Side-chain swaps in a minibinder against a Uma2 family endonuclease

The target is a Uma2 family endonuclease from Actinoplanes, or possibly one domain of it.

Target sequence: MTKVGLQRLSEPRERKDGVAIGETDSRLETVDGWVLPSPAPTVPHQSVAHLLVRALRTSARKAGLGAHGAVLLRLGPDRLLVPDLVVARADRLAAFADATDTVLVGEITRPGSDYAGTPERIEHYAAAGIPWLLLTQPESAEHRAVTVRLFHLQDERYLERASAGPGDILISKVPFPLRIRTADLVVF

The site centres on a target helix bearing V43, Q46, S47, H50, L51, R54 and R57. Around it lie the strand residue H68 and loops that include P41, L93 to F96, V187 and F188. The binder, a 90-residue helical protein, faces this surface mainly with its second and third helices. All structures and outcomes here are computed predictions, with no experimental check.

Starting binder sequence: MTFEELQAQGREAERMKEEIERALDAGEPNGYTDRLLVAWEAEIEAFYDDILDAPDITAAQRYRLLEAFYYFVNEFAHLTARFYEQLQAQ

Structure prediction before any mutation:
């Protein structure tokens, strides 16, 4: 497969109130040196992702970490992904995260699914040694209810350590104090 | 914050995006472009928080502002990937 250029541009769209609309709908990721576009996330998806960031921000900071949405994550020499959530060392000075500084990645699955895109994404996180994975599973396209599941990497596999269904609270002391009320992850 | 104030915040985020694009196009020093991207990430996060915490906007207004936030999040990932590509070419 040939590389896809990172400068693929959509045609200009009409601007409203100084804000561009609909011009770049894809995230560009690389696997083994190949650029693989992924589907653009929806407004409900991105709202869940950022509500996760808000839910983790203070506790992560107290642990010397920063919680970020949609940051480019380097998993290896030719492997770049854009997870929905990255929790990494707070004192990084680069615009992208490196796997060696990353404590937790989060992914929001498609509605009615228990995986984020392809199964290979989770395997790439495991291969890079990311110690913690947080999956958020919306029940429907409206994202009115979500389940959150926390996994720890052990022997190249992610093993579930905690979960919380709709209306419940995910509590864990590791990798840093987590208290995630699933009802707080939805706006709609 | 009012809907109009939030729209102005969105226009500022767009101006910051345009500055990053100019820096990338001009081949500005990597440290300069990196700092612009980091500052823009913080601005985008603040924009979202302000949208959610705004007490006096309608649900429809909030949704429209969230669409602008979504656009910025995707643009941040795109421009960060473009910056990374330039770093690798050096």
């Amino acid at each position: 497969m040939t590389k896809v250029g990172l400068q693929r541009l959509s045609e200009p769209r009409e601007r409203k109130d100084g804000v561009a609309i609909g011009e770049t709908d894809s995230r560009l990721e690389t696997v083994d040196g190949w650029v693989l576009p992924s589907p653009a996330p929806t407004v409900p998806h991105q709202s869940v992702a950022h509500l996760l960031v808000r839910a983790l921000r203070t506790s992560a900071r107290k642990a010397g970490l920063g919680a970020h949405g949609a940051v480019l994550l380097r998993l290896g020499p030719d492997r770049l992904l854009v997870p929905d959530l990255v929790v990494a060392r707070a004192d990084r000075l680069a615009a992208f995260a490196d796997a060696t500084d990353t404590v937790l990645v989060g992914e929001i699955t498609r509605p009615g699914s228990d995986y984020a895109g392809t199964p290979e994404r989770i395997e790439h996180y495991a291969a890079a040694g990311i110690p913690w994975l947080l999956l958020t599973q919306p029940e429907s396209a409206e994202h009115r209810a979500v389940t959150v599941r926390l996994f720890h990497l052990q022997d190249e596999r992610y093993l579930e350590r905690a979960s919380a269904g709709p209306g419940d609270i995910l509590i864990s002391k590791v990798p840093f104090p987590l208290r995630i009320r699933t009802a707080d992850l939805v706006v709609f | 914050m009012t809907f109009e104030e939030l729209q102005a915040q969105g226009r500022e985020a767009e101006r910051m995006k345009e500055e990053i694009e100019r820096a990338l196009d001009a081949g500005e020093p990597n440290g300069y472009t990196d700092r612009l991207l980091v500052a823009w990430e913080a601005e985008i996060e603040a924009f979202y928080d302000d949208i959610l915490d705004a007490p006096d906007i309608t649900a429809a207004q909030r949704y429209r502002l969230l669409e602008a936030f979504y656009y910025f999040v995707n643009e941040f990932a795109h421009l960060t990937a473009r910056f990374y590509e330039q770093l690798q070419a050096q």

Each variant is compared with the reference, the best design up to that point, which is initially the starting binder.

The swap Y70N is in the binder's third helix, where the tyrosine lies against target P41 and Q46 and hydrogen-bonds to the P41 backbone. The modelled interface improves greatly, and this variant becomes the reference. Asparagine keeps the backbone bond, touches target V43 and adds a hydrogen bond to Q46. Its compact amide, able to both donate and accept hydrogen bonds, probably suits this polar spot better than a bulky ring.

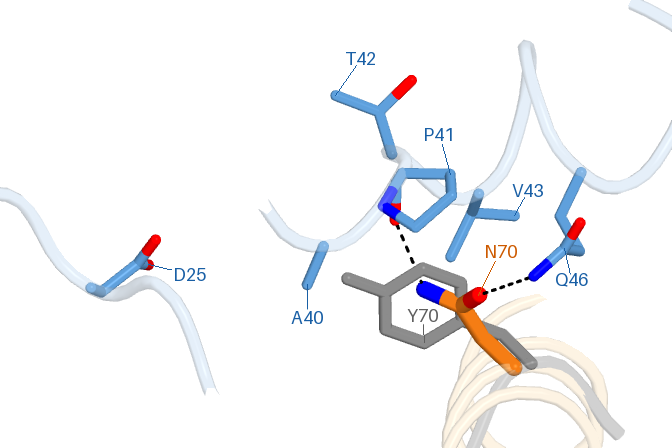
Y70N near target P41, V43 and Q46, with the old side chain in gray, the new one in orange and target residues in blue. Each close-up shows one of several predicted models, with close polar atoms joined by dashes; the text goes by what most predictions agree on, which may be fewer bonds.

In the second helix, D34Q replaces an aspartate that rests on target L93 and hydrogen-bonds to the backbone of A94. The variant is inferior by the score. Glutamine touches A94 but has neither the bond nor the L93 contact, which may account for the cost.

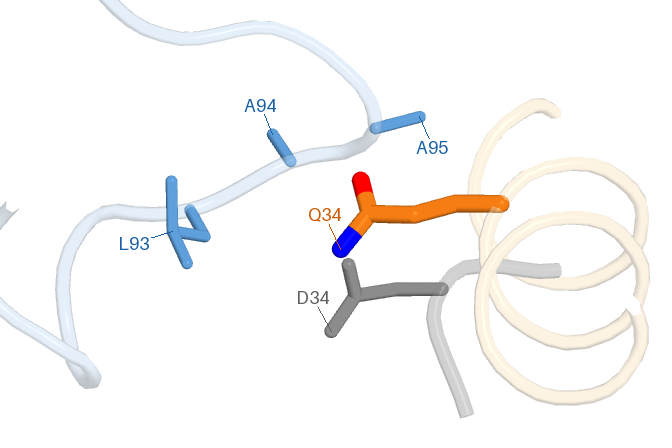
D34Q beside target L93, A94 and A95.

D34K puts a long, positive side chain in place of the same aspartate beside target L93 and A94. This swap is predicted to be deleterious. Lysine only grazes those residues, and the binder shifts position. The missing hydrogen bond to the loop is again a plausible cause.

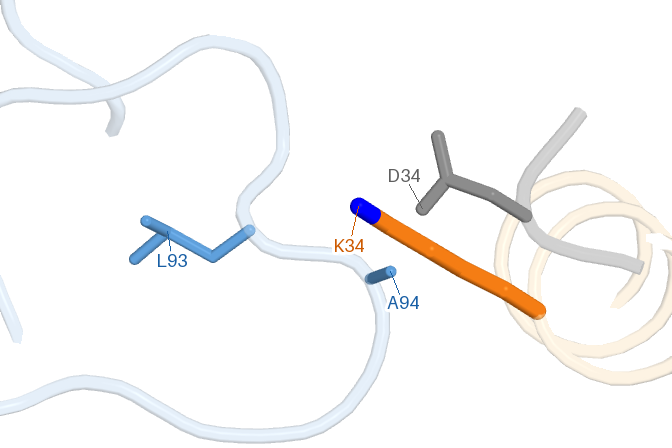
D34K beside target L93 and A94.

D34E keeps the charge of the aspartate that meets target L93 and A94, while adding one carbon. The modelled interface deteriorates, so the binder retains D34. Glutamate contacts target A94 and A95 and bonds to the A95 backbone instead. In this reference, at least, the shorter acid seems to fit the loop better.

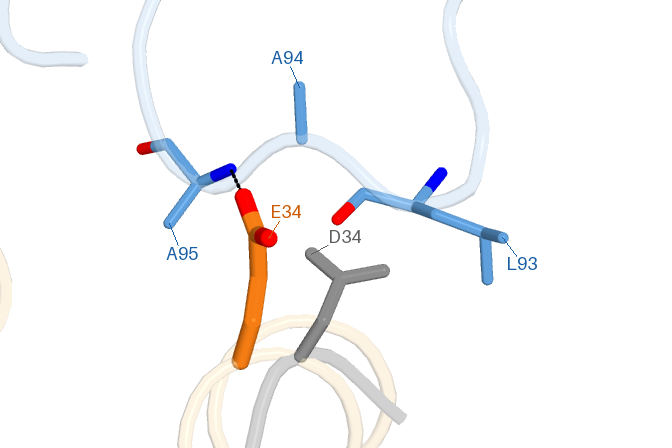
D34E with target L93, A94 and A95.

E67L, in the third helix, replaces a glutamate that only brushes target V43. By the score it is inferior to the reference. Leucine settles against V43, yet the closer contact brings no net benefit, perhaps because the position favors a polar or negative group.

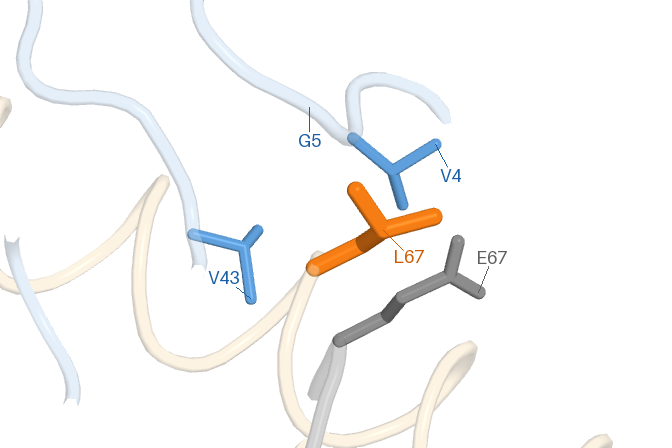
E67L near target V4, G5 and V43.

One turn earlier, Y63V exchanges a tyrosine lying against target V43 and F188 for a small branched residue. The modelled interface deteriorates sharply. Valine makes no lasting contact with the target and is probably too short to reach the hydrophobic patch that the ring covers.

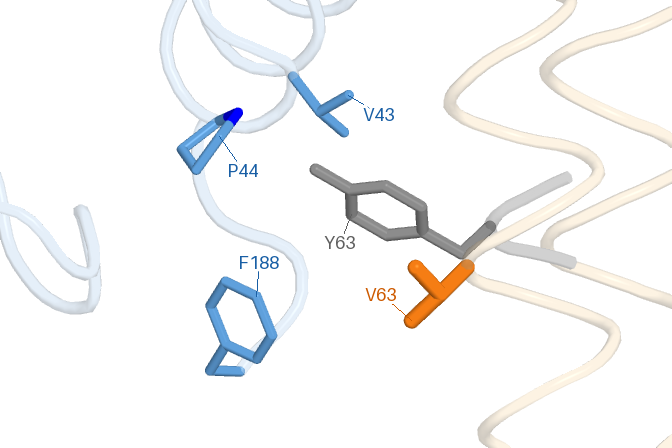
Y63V near target V43, P44 and F188.

N70I places a nonpolar side chain where the binder's asparagine hydrogen-bonds to target Q46 and the P41 backbone. The result is far inferior by the score. Isoleucine still touches target V43 and Q46, but its side chain cannot hydrogen-bond, which suggests that filling this space is not enough.

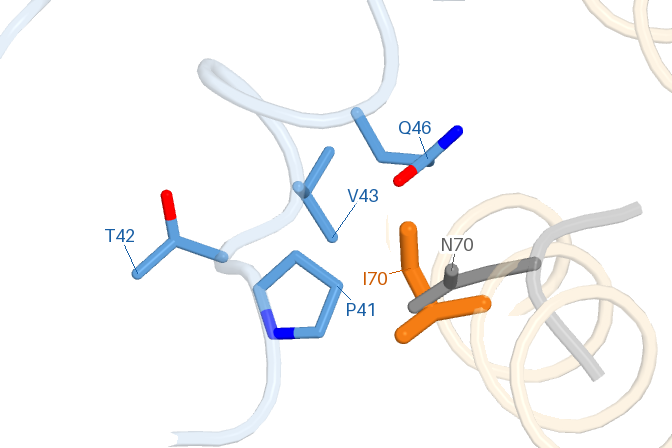
N70I among target P41, T42, V43 and Q46.

Further along the third helix, H78R replaces a histidine in marginal contact with target R27. The swap is predicted to be beneficial and joins Y70N in the reference. Arginine lies against target S26, and the two residues form a hydrogen bond between their backbones. The binder also shifts, moving its A81 from target L6 to L28. Since the new bond uses main-chain atoms, the gain may owe more to the altered seating than to the charge.

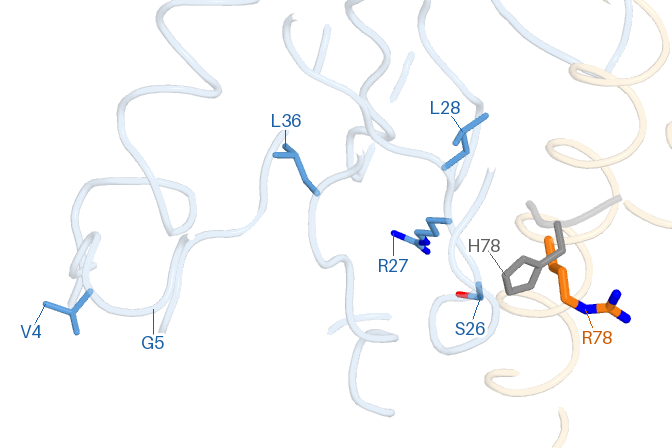
H78R near target S26, R27 and L28.

Y63E introduces an acid in place of the binder ring that covers target V43 and F188. It is predicted to be strongly deleterious. Glutamate finds no stable partner, and the binder moves. Together with the valine result, this points to a need for a large side chain with a broad nonpolar face.

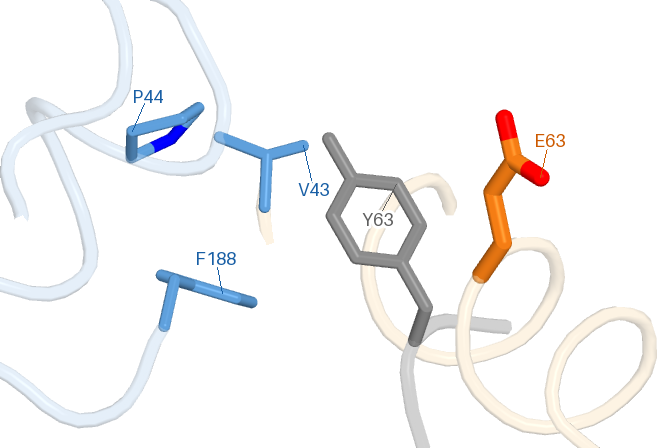
Y63E near target V43, P44 and F188.

E67K reverses the charge of the binder glutamate at the edge of target V43. The modelled interface deteriorates markedly. Lysine contacts V43, while the binder shifts and its K17 ends up near the similarly charged target R15. Leucine and lysine both add contact and both fare worse, lysine more so, so the negative charge may matter, although no direct charged partner for E67 is evident.

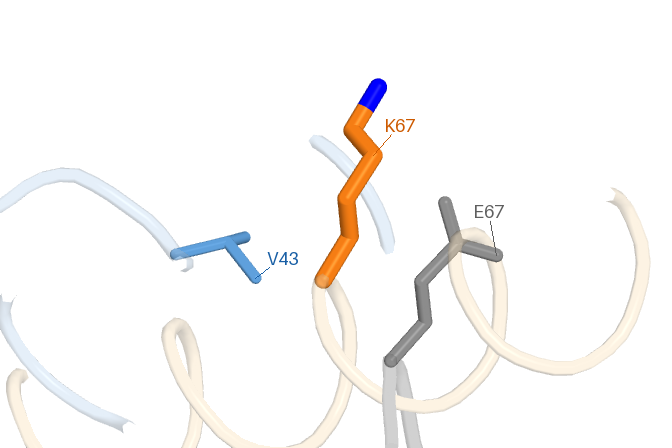
E67K beside target V43.

N70S shortens the binder residue that links target Q46 and the P41 backbone, while keeping it polar. This variant is much inferior by the score. Serine holds the hydrogen bond to Q46 but loses the P41 bond and the surrounding packing, and the binder changes position. Of the residues tried here, only asparagine bonds to both partners, a likely reason for its advantage.

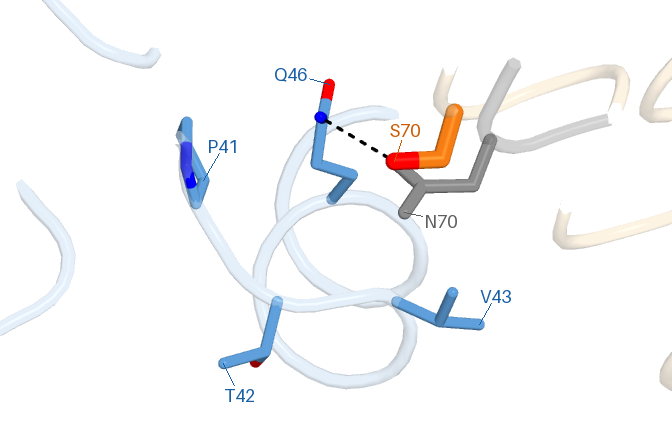
N70S among target P41, T42, V43 and Q46.

In the second helix, Y48A removes a ring that lies across target S47, H50 and L51 and hydrogen-bonds to S47. The modelled interface improves, and the swap is carried forward with Y70N and H78R. Alanine touches only H50, but the binder resettles, bringing its V38, L52 and E67 against target A94, L51 and V43, respectively. Some other contacts lapse, including binder L66 with target F188. The tyrosine may have been obstructing a better overall fit despite its own interactions.

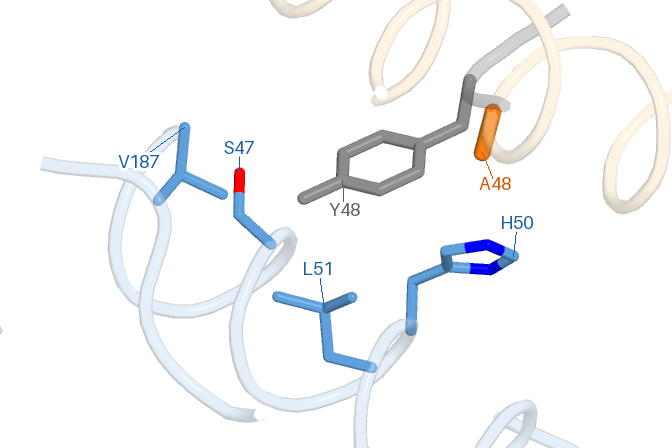
Y48A near target S47, H50, L51 and V187.

D34E is now made in this updated reference, where the aspartate still meets target L93 and the A94 backbone. Here it is predicted to be neutral, and the reference stands. Glutamate again bonds to the target A95 backbone, while binder R78 loses its hold on target S26. The contacts do not explain why the earlier penalty disappears, but the effect evidently depends on the rest of the binder.

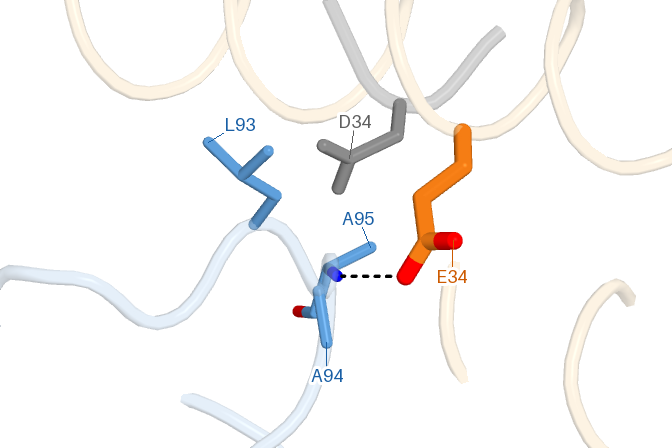
D34E alongside target L93, A94 and A95.

N74H alters a third-helix asparagine that sits loosely near target S26, A40, P41 and Q46. The variant is about level with the reference by the score and is not kept. Histidine reaches target D25, and the shifted binder sets F76 on target V71 and A77 on target V82. These gains may be offset by binder E45 losing its packing against target H50, and binder R78 leaving target S26.

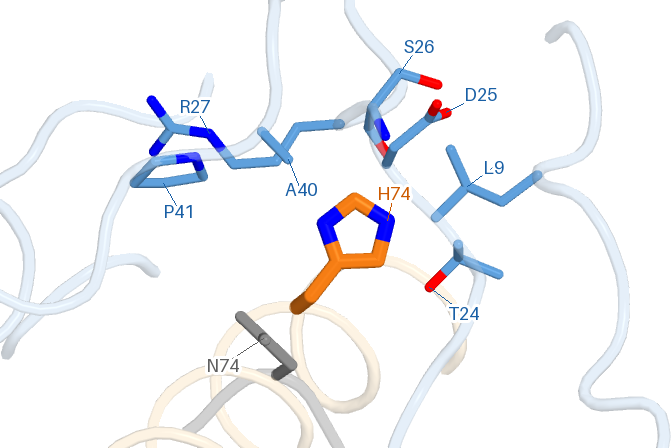
N74H near target D25, S26, A40 and P41.

E41D shortens a second-helix glutamate that hydrogen-bonds to target H68. The modelled interface is about as good as before, and E41 stays. Aspartate has no persistent target contact, so the H68 bond appears to contribute little, or its loss is balanced by new packing between binder E45 and target R57.

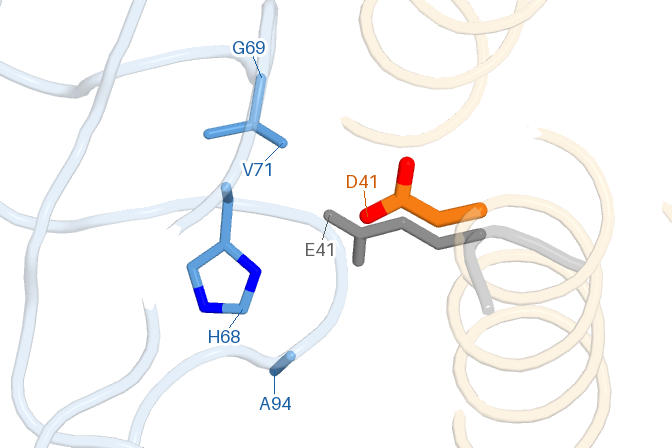
E41D near target H68, G69, V71 and A94.

F83K replaces a third-helix phenylalanine resting on target A95. The predicted effect is neutral, leaving the reference unchanged. Lysine does not engage the target consistently, which suggests that this ring matters much less than the one at binder position 63.

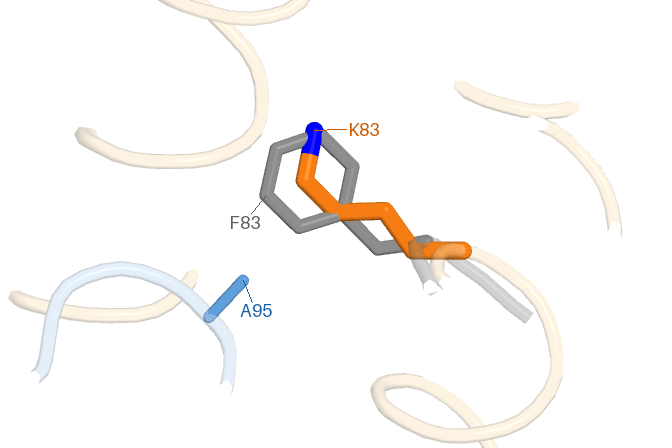
F83K beside target A95.

The best design overall carries Y48A, Y70N and H78R. It is far superior to the starting binder by the score, and its interface is predicted with confidence.

Final binder sequence: MTFEELQAQGREAERMKEEIERALDAGEPNGYTDRLLVAWEAEIEAFADDILDAPDITAAQRYRLLEAFNYFVNEFARLTARFYEQLQAQ

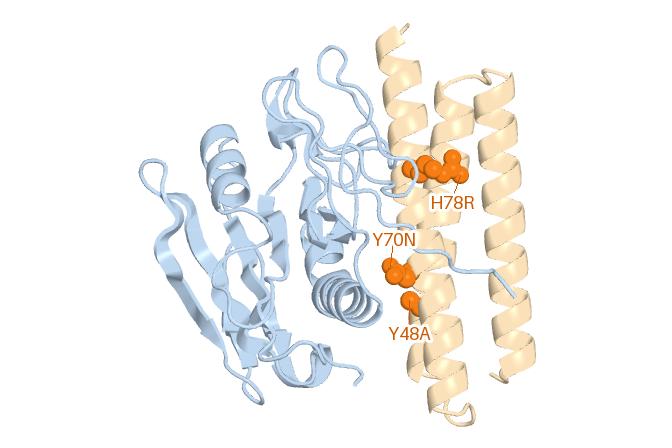
The whole final complex, with the target in pale blue, the binder in pale orange and the side chains from Y48A, Y70N and H78R as orange spheres.

The predictions favor a binder anchored around target P41, V43, Q46 and F188. Binder position 70 does best with asparagine, which bonds to Q46 and the P41 backbone, and position 63 with tyrosine, whose ring covers V43 and F188. Alanine is preferred to tyrosine at binder position 48, opposite target H50, and arginine to histidine at 78, beside target S26. Glutamate is favored at binder position 67, and aspartate is the safest choice at 34, though glutamate matches it in the final background. Binder positions 41 and 83 each tolerate the one swap tried.

The best model also pairs binder E45, D49 and D53 with the positive patch of target R54 and R57, and sets binder Y84 against target L72, L80 and F96, although no variant tests these positions. The predictions argue against valine or an acid at binder position 63, a side chain at 70 that gives up either hydrogen bond, leucine or especially lysine at 67, and glutamine or lysine at 34.